# An antibody Fv against a Bacillota transposase

The target is a transposase from Bacillota, or possibly one domain of it: MKEERYHVALDDYEHGIIIRSLNDTKTELKNRGKTTDAVDDLIIKFGYAPKKKFKVVERKDCSCRESR

The starting binder is an antibody Fv: VH: EVQLVQSGAEVKKPGASVKVSCKASGYTITSFLHHWVRQAPGQGLEWIGGIDIKYNVTFYRRKFQGRVTMTADTSTSTVYMELSSLRSEDTAVYYCARTSDESLAIAYWGQGTLVTVSS VL: DVQVTQSPSSLSASVGDRVTITCRSSESLEDEDGDNQLSWYLHKPGKAPQLLIYEASNRESGVPDRFSGSGSGTDFTLTISSLQPEDFATYYCQQTKHSHWTFGQGTKVEIK

Modelled complex:
Amino acid sequence: MKEERYHVALDDYEHGIIIRSLNDTKTELKNRGKTTDAVDDLIIKFGYAPKKKFKVVERKDCSCRESR
Amino acid sequence: EVQLVQSGAEVKKPGASVKVSCKASGYTITSFLHHWVRQAPGQGLEWIGGIDIKYNVTFYRRKFQGRVTMTADTSTSTVYMELSSLRSEDTAVYYCARTSDESLAIAYWGQGTLVTVSS
Amino acid sequence: DVQVTQSPSSLSASVGDRVTITCRSSESLEDEDGDNQLSWYLHKPGKAPQLLIYEASNRESGVPDRFSGSGSGTDFTLTISSLQPEDFATYYCQQTKHSHWTFGQGTKVEIK
Repeated sequence: MKEERYHVALDDYEHGIIIRSLNDTKTELKNRGKTTDAVDDLIIKFGYAPKKKFKVVERKDCSCRESR
Repeated sequence: EVQLVQSGAEVKKPGASVKVSCKASGYTITSFLHHWVRQAPGQGLEWIGGIDIKYNVTFYRRKFQGRVTMTADTSTSTVYMELSSLRSEDTAVYYCARTSDESLAIAYWGQGTLVTVSS
Repeated sequence: DVQVTQSPSSLSASVGDRVTITCRSSESLEDEDGDNQLSWYLHKPGKAPQLLIYEASNRESGVPDRFSGSGSGTDFTLTISSLQPEDFATYYCQQTKHSHWTFGQGTKVEIK
């Protein structure tokens, strides 16, 4: 696999915002008579990605508290 | 333990609608993706669609788009599928199902509901 | 929709035989974690389908170890190492990588 990929960790709040935004986009596409296949794939990817265990790496910078 | 218990067999005329219920127990239905799958006589398994109950998002196979509606009632832990404009080719056993705890695979299945469409 | 095609459509075998069923997808089923989103099911008339293998190679809890799955990308195999009388059934693969999750057409295994 040679593709560059983005890696993010989401808390439950960020996860909910993403899913609801994707569902709004899906509704707009349906109202315009457009296919929703790509958005459906994203909703399932983000909504049912299992929460995975991560190896904890100690970091001094935790910006997640400030952005909430 | 996880259980999915479906409503009983239905006989319908062409052009009618049918609504199949699926009562869940042993888990919280908003926590998992649910599916409906059918098998017509002499045919293979056919995925109809699925529902994300927490966000009320539905996913329908293209051939059923416009004829199928999937809903849930969290107060009764029940998932529903309604299929309208029935034709004889809709005669099938309809299964409700739920994803595995560990994957997107379908690990839990109801007992099936026979829907017969005949004139 | 992504097509998954099984081979063969049916076969006859004796108890003790090694049985191999293939599933080919029109698109790669590998996700970002390197997991292949392909499942195998067993289905007998009058019973609900039973999950055998998830993510191409993982045996579901309670499934006998004579069942194994392999493959990646677009080509997948279910193997039954020593067919038993209770293995008479129809077997299905299913992809769950791409939306509108699709089943293969099924492989009927008949015991001679």

The site is mostly helical. One stretch of the target contributes His15, Gly16, Ile19, Arg20, Asn23 and Lys26, and another contributes Asp37, Asp40, Asp41, Ile43, Ile44, Lys45, Gly47 and Tyr48. Arg5 and Thr35 lie in loops.

Every structure and binding effect described here is computed, and none is measured. Residues are numbered sequentially along each chain, without an antibody numbering scheme. Each trial modifies the baseline, the best design so far, and is compared with it.

## The binding loops

Trial 1 combines heavy-chain Leu33Gln, Asp52Gly and Leu104Met, in CDR-H1, H2 and H3 respectively, and is predicted to diminish binding. Neither the starting design nor this variant can be placed reliably on the target, so contacts offer no explanation. In general, glutamine is more polar than leucine, while glycine and methionine add flexibility.

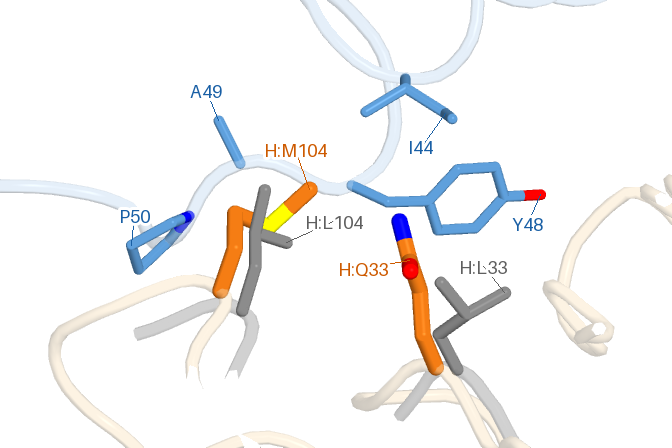
Heavy-chain Leu104Met and Leu33Gln, with old side chains in gray and new ones in orange, appear with target Ile44, Tyr48, Ala49 and Pro50 in blue. In every panel, a dashed line is a polar contact in that particular model; some don't hold up in repeat predictions, and the text doesn't count them.

In trial 2, heavy-chain Leu33Arg and Ile51Thr are expected to hurt. Both replace hydrophobic side chains, with a charge in CDR-H1 and a small polar group in CDR-H2, but the binding geometry is too uncertain to assign a cause.

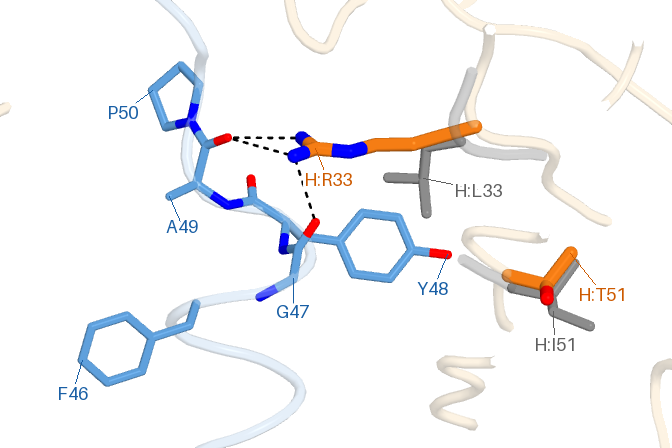
Heavy-chain Leu33Arg and Ile51Thr are shown with target Phe46 through Pro50, the old binder overlaid on the new pose.

Trial 3 pairs heavy-chain Phe59Pro in CDR-H2 with light-chain Asp33Asn in CDR-L1, and the variant is predicted to bind more weakly. Proline removes an aromatic ring and constrains the backbone, and asparagine removes a charge. No dependable structure shows which matters.

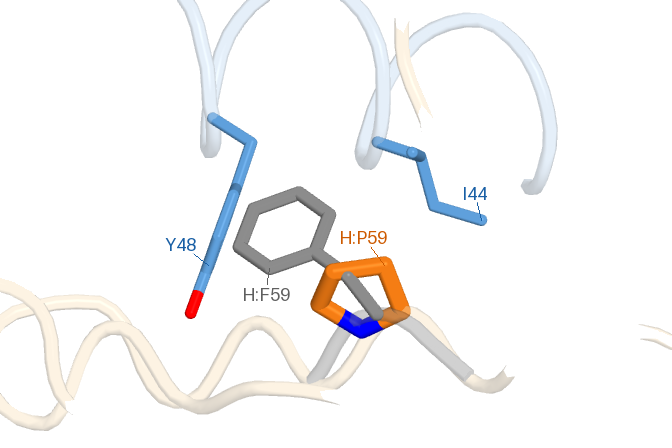
Heavy-chain Phe59Pro is shown with target Ile44 and Tyr48, the old binder overlaid on the new pose.

Heavy-chain Asn56Asp and light-chain Ser99Arg, in trial 4, are predicted to diminish binding. They add a negative charge to CDR-H2 and a bulky positive one to CDR-L3, again without a trustworthy placement. The starting design remains the baseline.

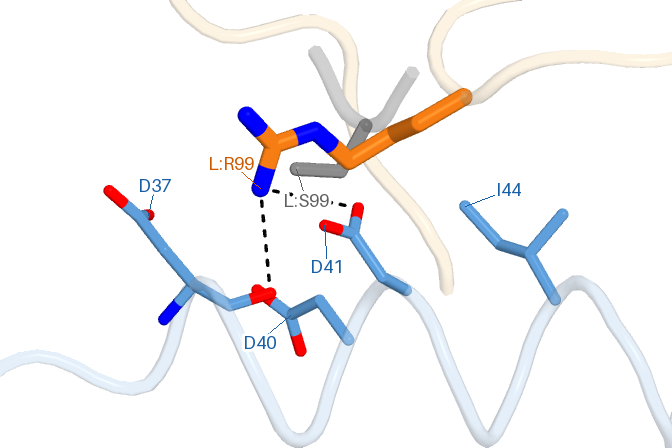
Light-chain Ser99Arg appears with target Asp37, Asp40, Asp41 and Ile44.

## The heavy chain and the target helices

Trial 5 makes heavy-chain Tyr55Phe and Val57Ile, which together are predicted to boost binding greatly. The complex now has a well-defined geometry. Within CDR-H2, Phe55 lies against target His15, Gly16, Ile19 and Arg20, and Ile57 meets target Asn23, Lys26 and Ile43.

Removing the tyrosine hydroxyl may spare the cost of burying a polar group, and isoleucine's extra carbon may fill space that valine leaves empty. Neither substitution is tested alone, so the credit belongs to the pair. Both enter the baseline.

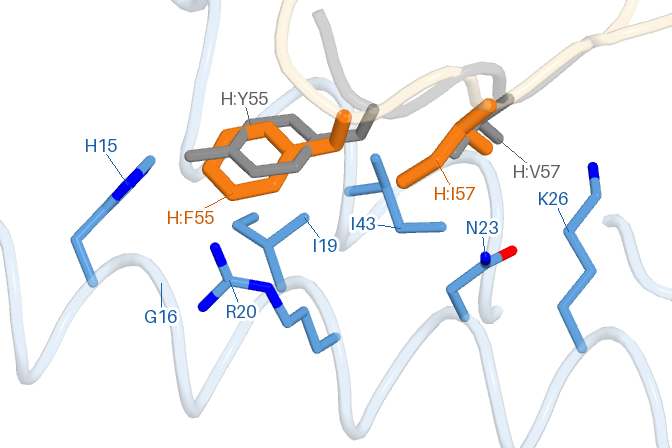
Heavy-chain Tyr55Phe and Val57Ile appear with target His15, Gly16, Ile19, Arg20, Asn23, Lys26 and Ile43.

Heavy-chain Phe32Ile, in trial 6, leaves predicted binding about the same. Either side chain at this CDR-H1 position only grazes target Tyr48, which suggests that the ring contributes little to the interface. The baseline keeps Phe32.

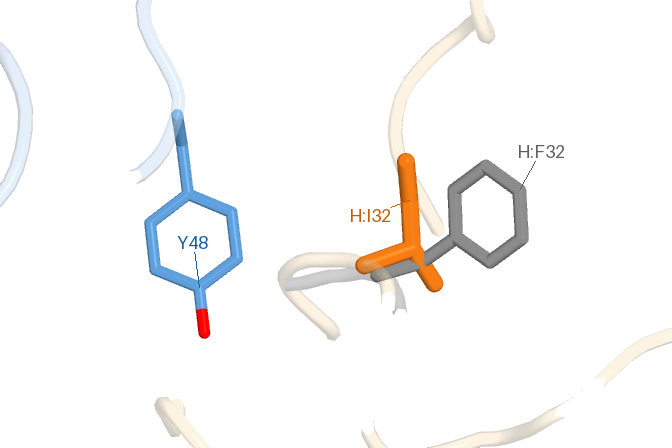
Heavy-chain Phe32Ile is drawn with target Tyr48.

Trial 7 introduces heavy-chain Asp52Ser and Glu102Val and is expected to hurt. Serine, like aspartate, rests against target Tyr48 and hydrogen-bonds to it, and position 102 in CDR-H3 only brushes target Pro50 before and after. The visible change is at heavy-chain Phe55, which gains contact with target Tyr48 but loses Gly16 and Arg20. That shift may account for the loss, though either substitution could cause it. Neither is kept.

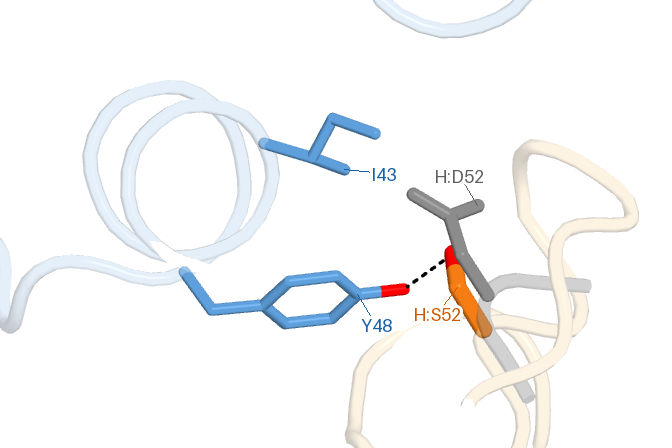
Heavy-chain Asp52Ser is drawn with target Ile43 and Tyr48.

## Both chains around target Ile44 and Lys45

With heavy-chain Phe59Leu and Leu104Phe plus light-chain Lys97Thr, the variant in trial 8 is predicted to bind far more weakly. In the baseline, heavy-chain Phe59 covers target Asp40, Ile43 and Ile44, heavy-chain Leu104 meets Ile44 and Tyr48, and light-chain Lys97 hardly reaches Asp41. The variant has no reliable placement. Shrinking one side chain and enlarging another around target Ile44 plausibly spoils the fit, but the effects cannot be separated, and the baseline stands.

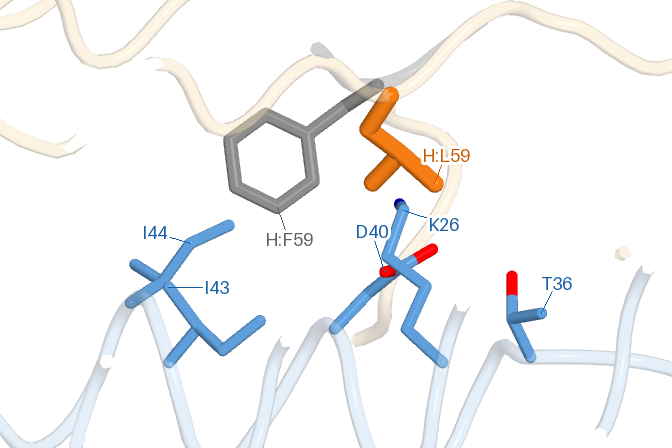
Heavy-chain Phe59Leu appears with target Lys26, Thr36, Asp40, Ile43 and Ile44, the variant overlaid on the earlier design's pose.

Trial 9 combines heavy-chain Leu33Val with light-chain Glu32Gln and Asp33Glu, and is predicted to diminish binding sharply. Valine still contacts target Tyr48, as leucine does. Light-chain position 32 keeps its backbone hydrogen bond to target Arg5 but stops packing against it, and its salt bridge with Lys45 gives way to a hydrogen bond and packing.

Light-chain position 33 also loses touch with target Lys52, and light-chain Ser99 loses its packing and hydrogen bond with target Asp37. Several small losses may add up, or the shorter valine may fit less well than its retained contact implies. None of the substitutions is carried forward.

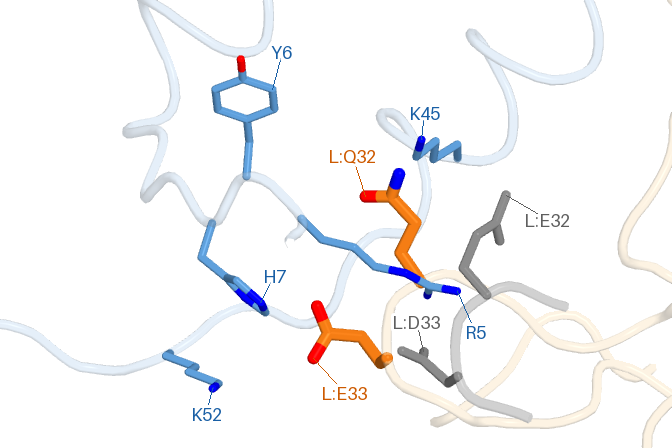
Light-chain Glu32Gln and Asp33Glu appear with target Arg5, Tyr6, His7, Lys45 and Lys52.

## Along the helix from target Asp41 to Tyr48

In trial 10, heavy-chain Asp52Met is expected to help. Aspartate touches and hydrogen-bonds to target Tyr48, whereas methionine gives up that bond and nestles against both Ile43 and Tyr48. A flexible, nonpolar side chain probably suits these neighbors better than a carboxylate, which is costly to take out of water.

Other contacts adjust too. The backbone of heavy-chain Leu33 now hydrogen-bonds to target Tyr48, and light-chain His98 hydrogen-bonds to Asp41. Light-chain Ser99 leaves target Asp37 for Asp40, while heavy-chain Ile57 loses Lys26. Giving up a hydrogen bond can thus accompany a better overall fit. Met52 joins the baseline.

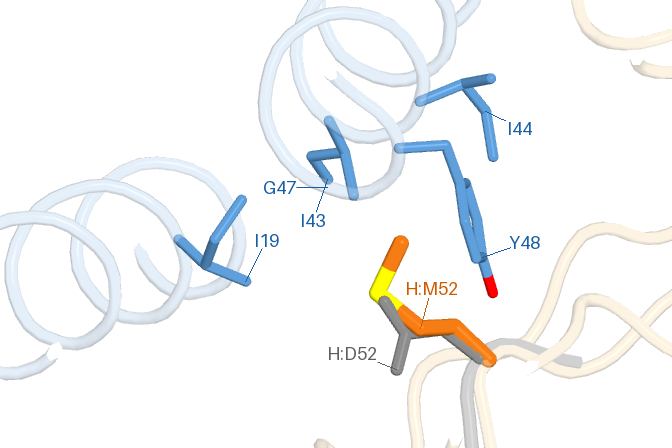
Heavy-chain Asp52Met is shown with target Ile19, Ile43, Ile44, Gly47 and Tyr48.

Trial 11, light-chain His98Tyr, is predicted to make little difference. This CDR-L3 residue loses its hydrogen bond to target Asp41 and keeps only a glancing contact. Meanwhile heavy-chain Leu104 gains packing against target Tyr48, and light-chain Ser99 against Asp41, which may compensate. His98 stays.

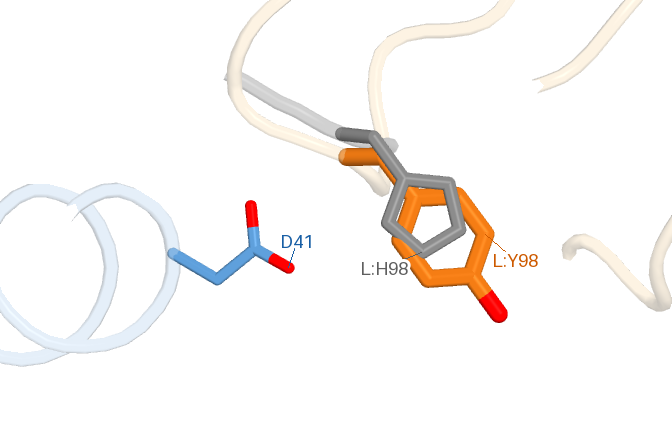
Light-chain His98Tyr is drawn with target Asp41.

Light-chain Glu32Gln, alone in trial 12, is expected neither to help nor to hurt. Glutamate leans on target Arg5 and forms a salt bridge with Lys45. Glutamine instead hydrogen-bonds to Lys45 and, through its backbone, to Arg5. Neutral polar contacts apparently can replace the charged one here. This substitution alone therefore seems unlikely to explain trial 9, although the baseline has since changed. Glu32 is retained.

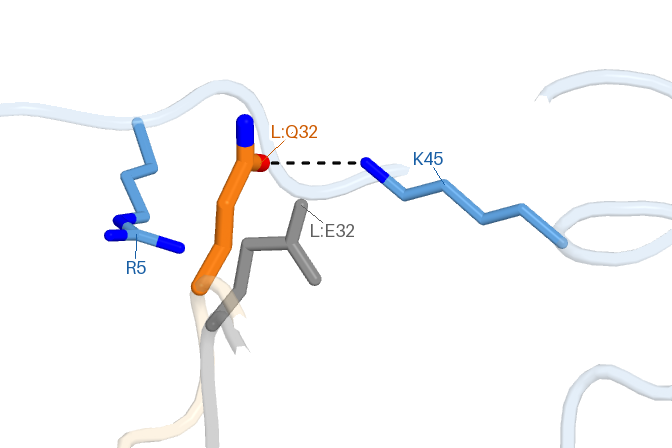
Light-chain Glu32Gln is drawn with target Arg5 and Lys45.

## CDR-H2 and neighboring CDR-H1

Trial 13 makes heavy-chain Ile57Glu and Phe59Val, and the variant is predicted to bind much more weakly. In the baseline both residues touch target Ile43, with Ile57 also reaching Asn23 and Phe59 reaching Asp40 and Ile44. The variant cannot be positioned with confidence. A charge beside a hydrophobic patch and a smaller side chain covering it could each be damaging. Both substitutions are dropped.

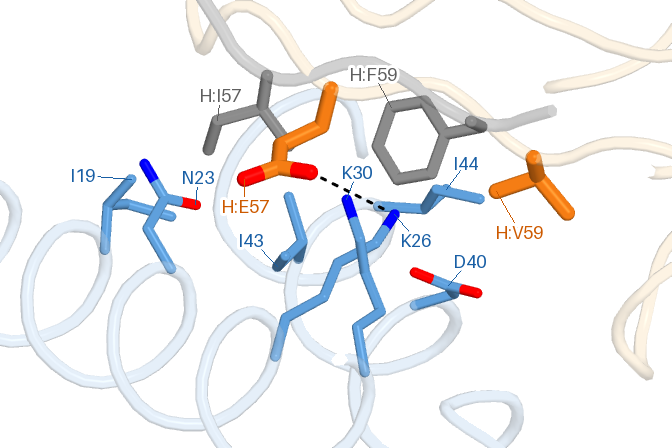
Heavy-chain Ile57Glu and Phe59Val appear with target Ile19, Asn23, Lys26, Lys30, Asp40, Ile43 and Ile44.

With heavy-chain Phe32His in trial 14, predicted binding is essentially unchanged. Histidine skims target Tyr48 just as phenylalanine and isoleucine do. Similar results from such different side chains point to a tolerant position, and Phe32 remains.

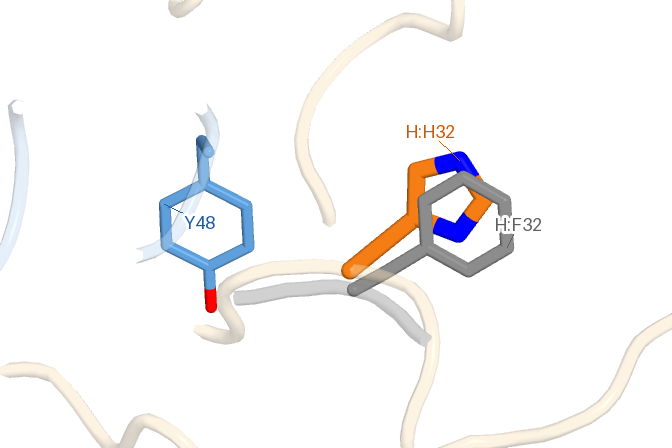
Heavy-chain Phe32His is drawn with target Tyr48.

Heavy-chain Met52Trp and Phe59Leu, in trial 15, are expected to hurt severely. Baseline Met52 sits against target Ile43 and Tyr48, and Phe59 against Asp40, Ile43 and Ile44, but the variant's geometry is unresolved. Tryptophan may be too bulky for the first space, and leucine may cover the second poorly. Phe59Leu also features in trial 8, which casts suspicion on it without isolating it. The baseline is unchanged.

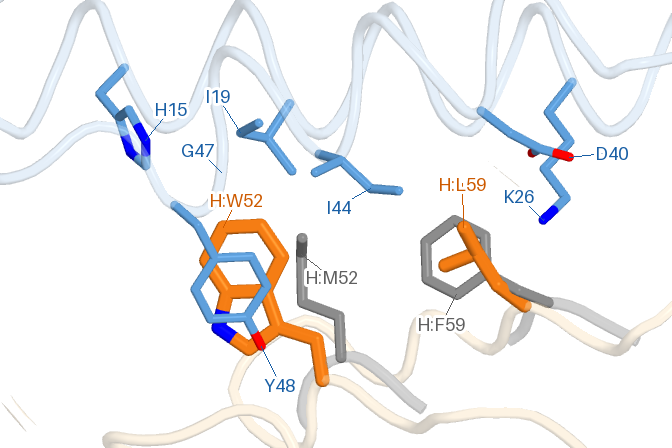
Heavy-chain Met52Trp and Phe59Leu appear with target His15, Ile19, Lys26, Asp40, Ile44, Gly47 and Tyr48.

Trial 16 pairs heavy-chain Met52Tyr with Ile57Ser and is predicted to diminish binding greatly. Tyrosine leaves target Ile43 and Tyr48 to lie against Gly47 and hydrogen-bond to its backbone. Serine trades packing against target Asn23 and Ile43 for a hydrogen bond to Asn23. Heavy-chain Phe55 loses target Arg20 while its backbone bonds to Asn23, and heavy-chain Thr99 gains packing and a hydrogen bond with Tyr48.

Both substituted positions have let go of target Ile43. The new hydrogen bonds probably cannot repay that loss, since polar groups must first surrender their bonds to water. Neither substitution is kept.

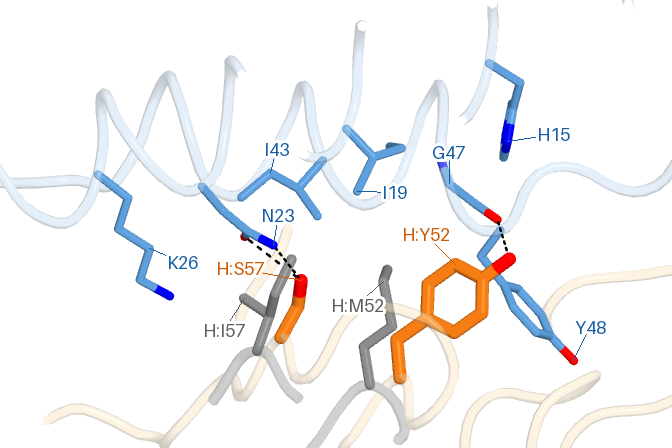
Heavy-chain Met52Tyr and Ile57Ser appear with target His15, Ile19, Asn23, Lys26, Ile43, Gly47 and Tyr48.

## CDR-H1 and CDR-L1 at the edges

Trial 17 combines heavy-chain Ser31Lys with light-chain Glu32Asp and Asp33Glu, and the variant is predicted to bind more tightly. Light-chain Asp32 keeps the packing against target Arg5 and the salt bridge with Lys45, and adds a salt bridge with Arg5. Heavy-chain position 31 only grazes target Tyr48 either way, and light-chain position 33 has no consistent contact before or after. The shorter acid may sit better between the positive charges, although the trial does not isolate it. All three substitutions are carried forward.

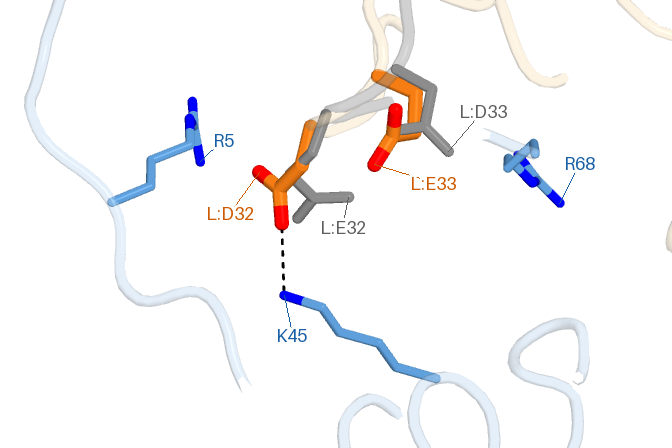
Light-chain Glu32Asp and Asp33Glu appear with target Arg5, Lys45 and Arg68.

## The whole interface

The best design is that of trial 17, which has a confidently modelled interface and is predicted to bind far more tightly than the start. It carries heavy-chain Ser31Lys, Asp52Met, Tyr55Phe and Val57Ile, and light-chain Glu32Asp and Asp33Glu.

Its sequence is: VH: EVQLVQSGAEVKKPGASVKVSCKASGYTITKFLHHWVRQAPGQGLEWIGGIMIKFNITFYRRKFQGRVTMTADTSTSTVYMELSSLRSEDTAVYYCARTSDESLAIAYWGQGTLVTVSS VL: DVQVTQSPSSLSASVGDRVTITCRSSESLEDDEGDNQLSWYLHKPGKAPQLLIYEASNRESGVPDRFSGSGSGTDFTLTISSLQPEDFATYYCQQTKHSHWTFGQGTKVEIK

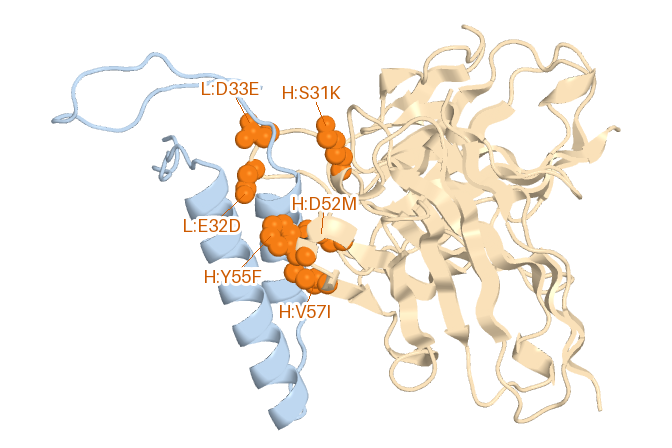
The final complex shows the target in pale blue, the binder in pale orange, and side chains that differ from the start as orange spheres.

The predictions favor a nonpolar heavy-chain surface over target Ile19, Ile43, Ile44 and Tyr48. CDR-H2 supplies most of it, with flexible methionine at 52, phenylalanine at 55 and 59, and isoleucine at 57. Heavy-chain Leu33 and Leu104 add cover over target Ile44, while heavy-chain position 32 tolerates varied side chains.

Around this center, the models favor complementary polar groups. Light-chain Asp32 pairs with target Arg5 and Lys45, and light-chain His98, Ser99 and His100 hydrogen-bond to the acidic patch of Asp40 and Asp41. Heavy-chain Arg62 forms a salt bridge with target Asp37, and the heavy-chain Thr58 backbone bonds to Lys26, though neither position is varied.

On the heavy chain, the predictions disfavor large aromatics or very small residues at 52, polar or charged residues at 57, and replacement of Phe59 or Leu33. These warnings all come from combined substitutions, so each is tentative. Together they favor preserving the hydrophobic fit around target Ile43 and Ile44, even over gaining hydrogen bonds.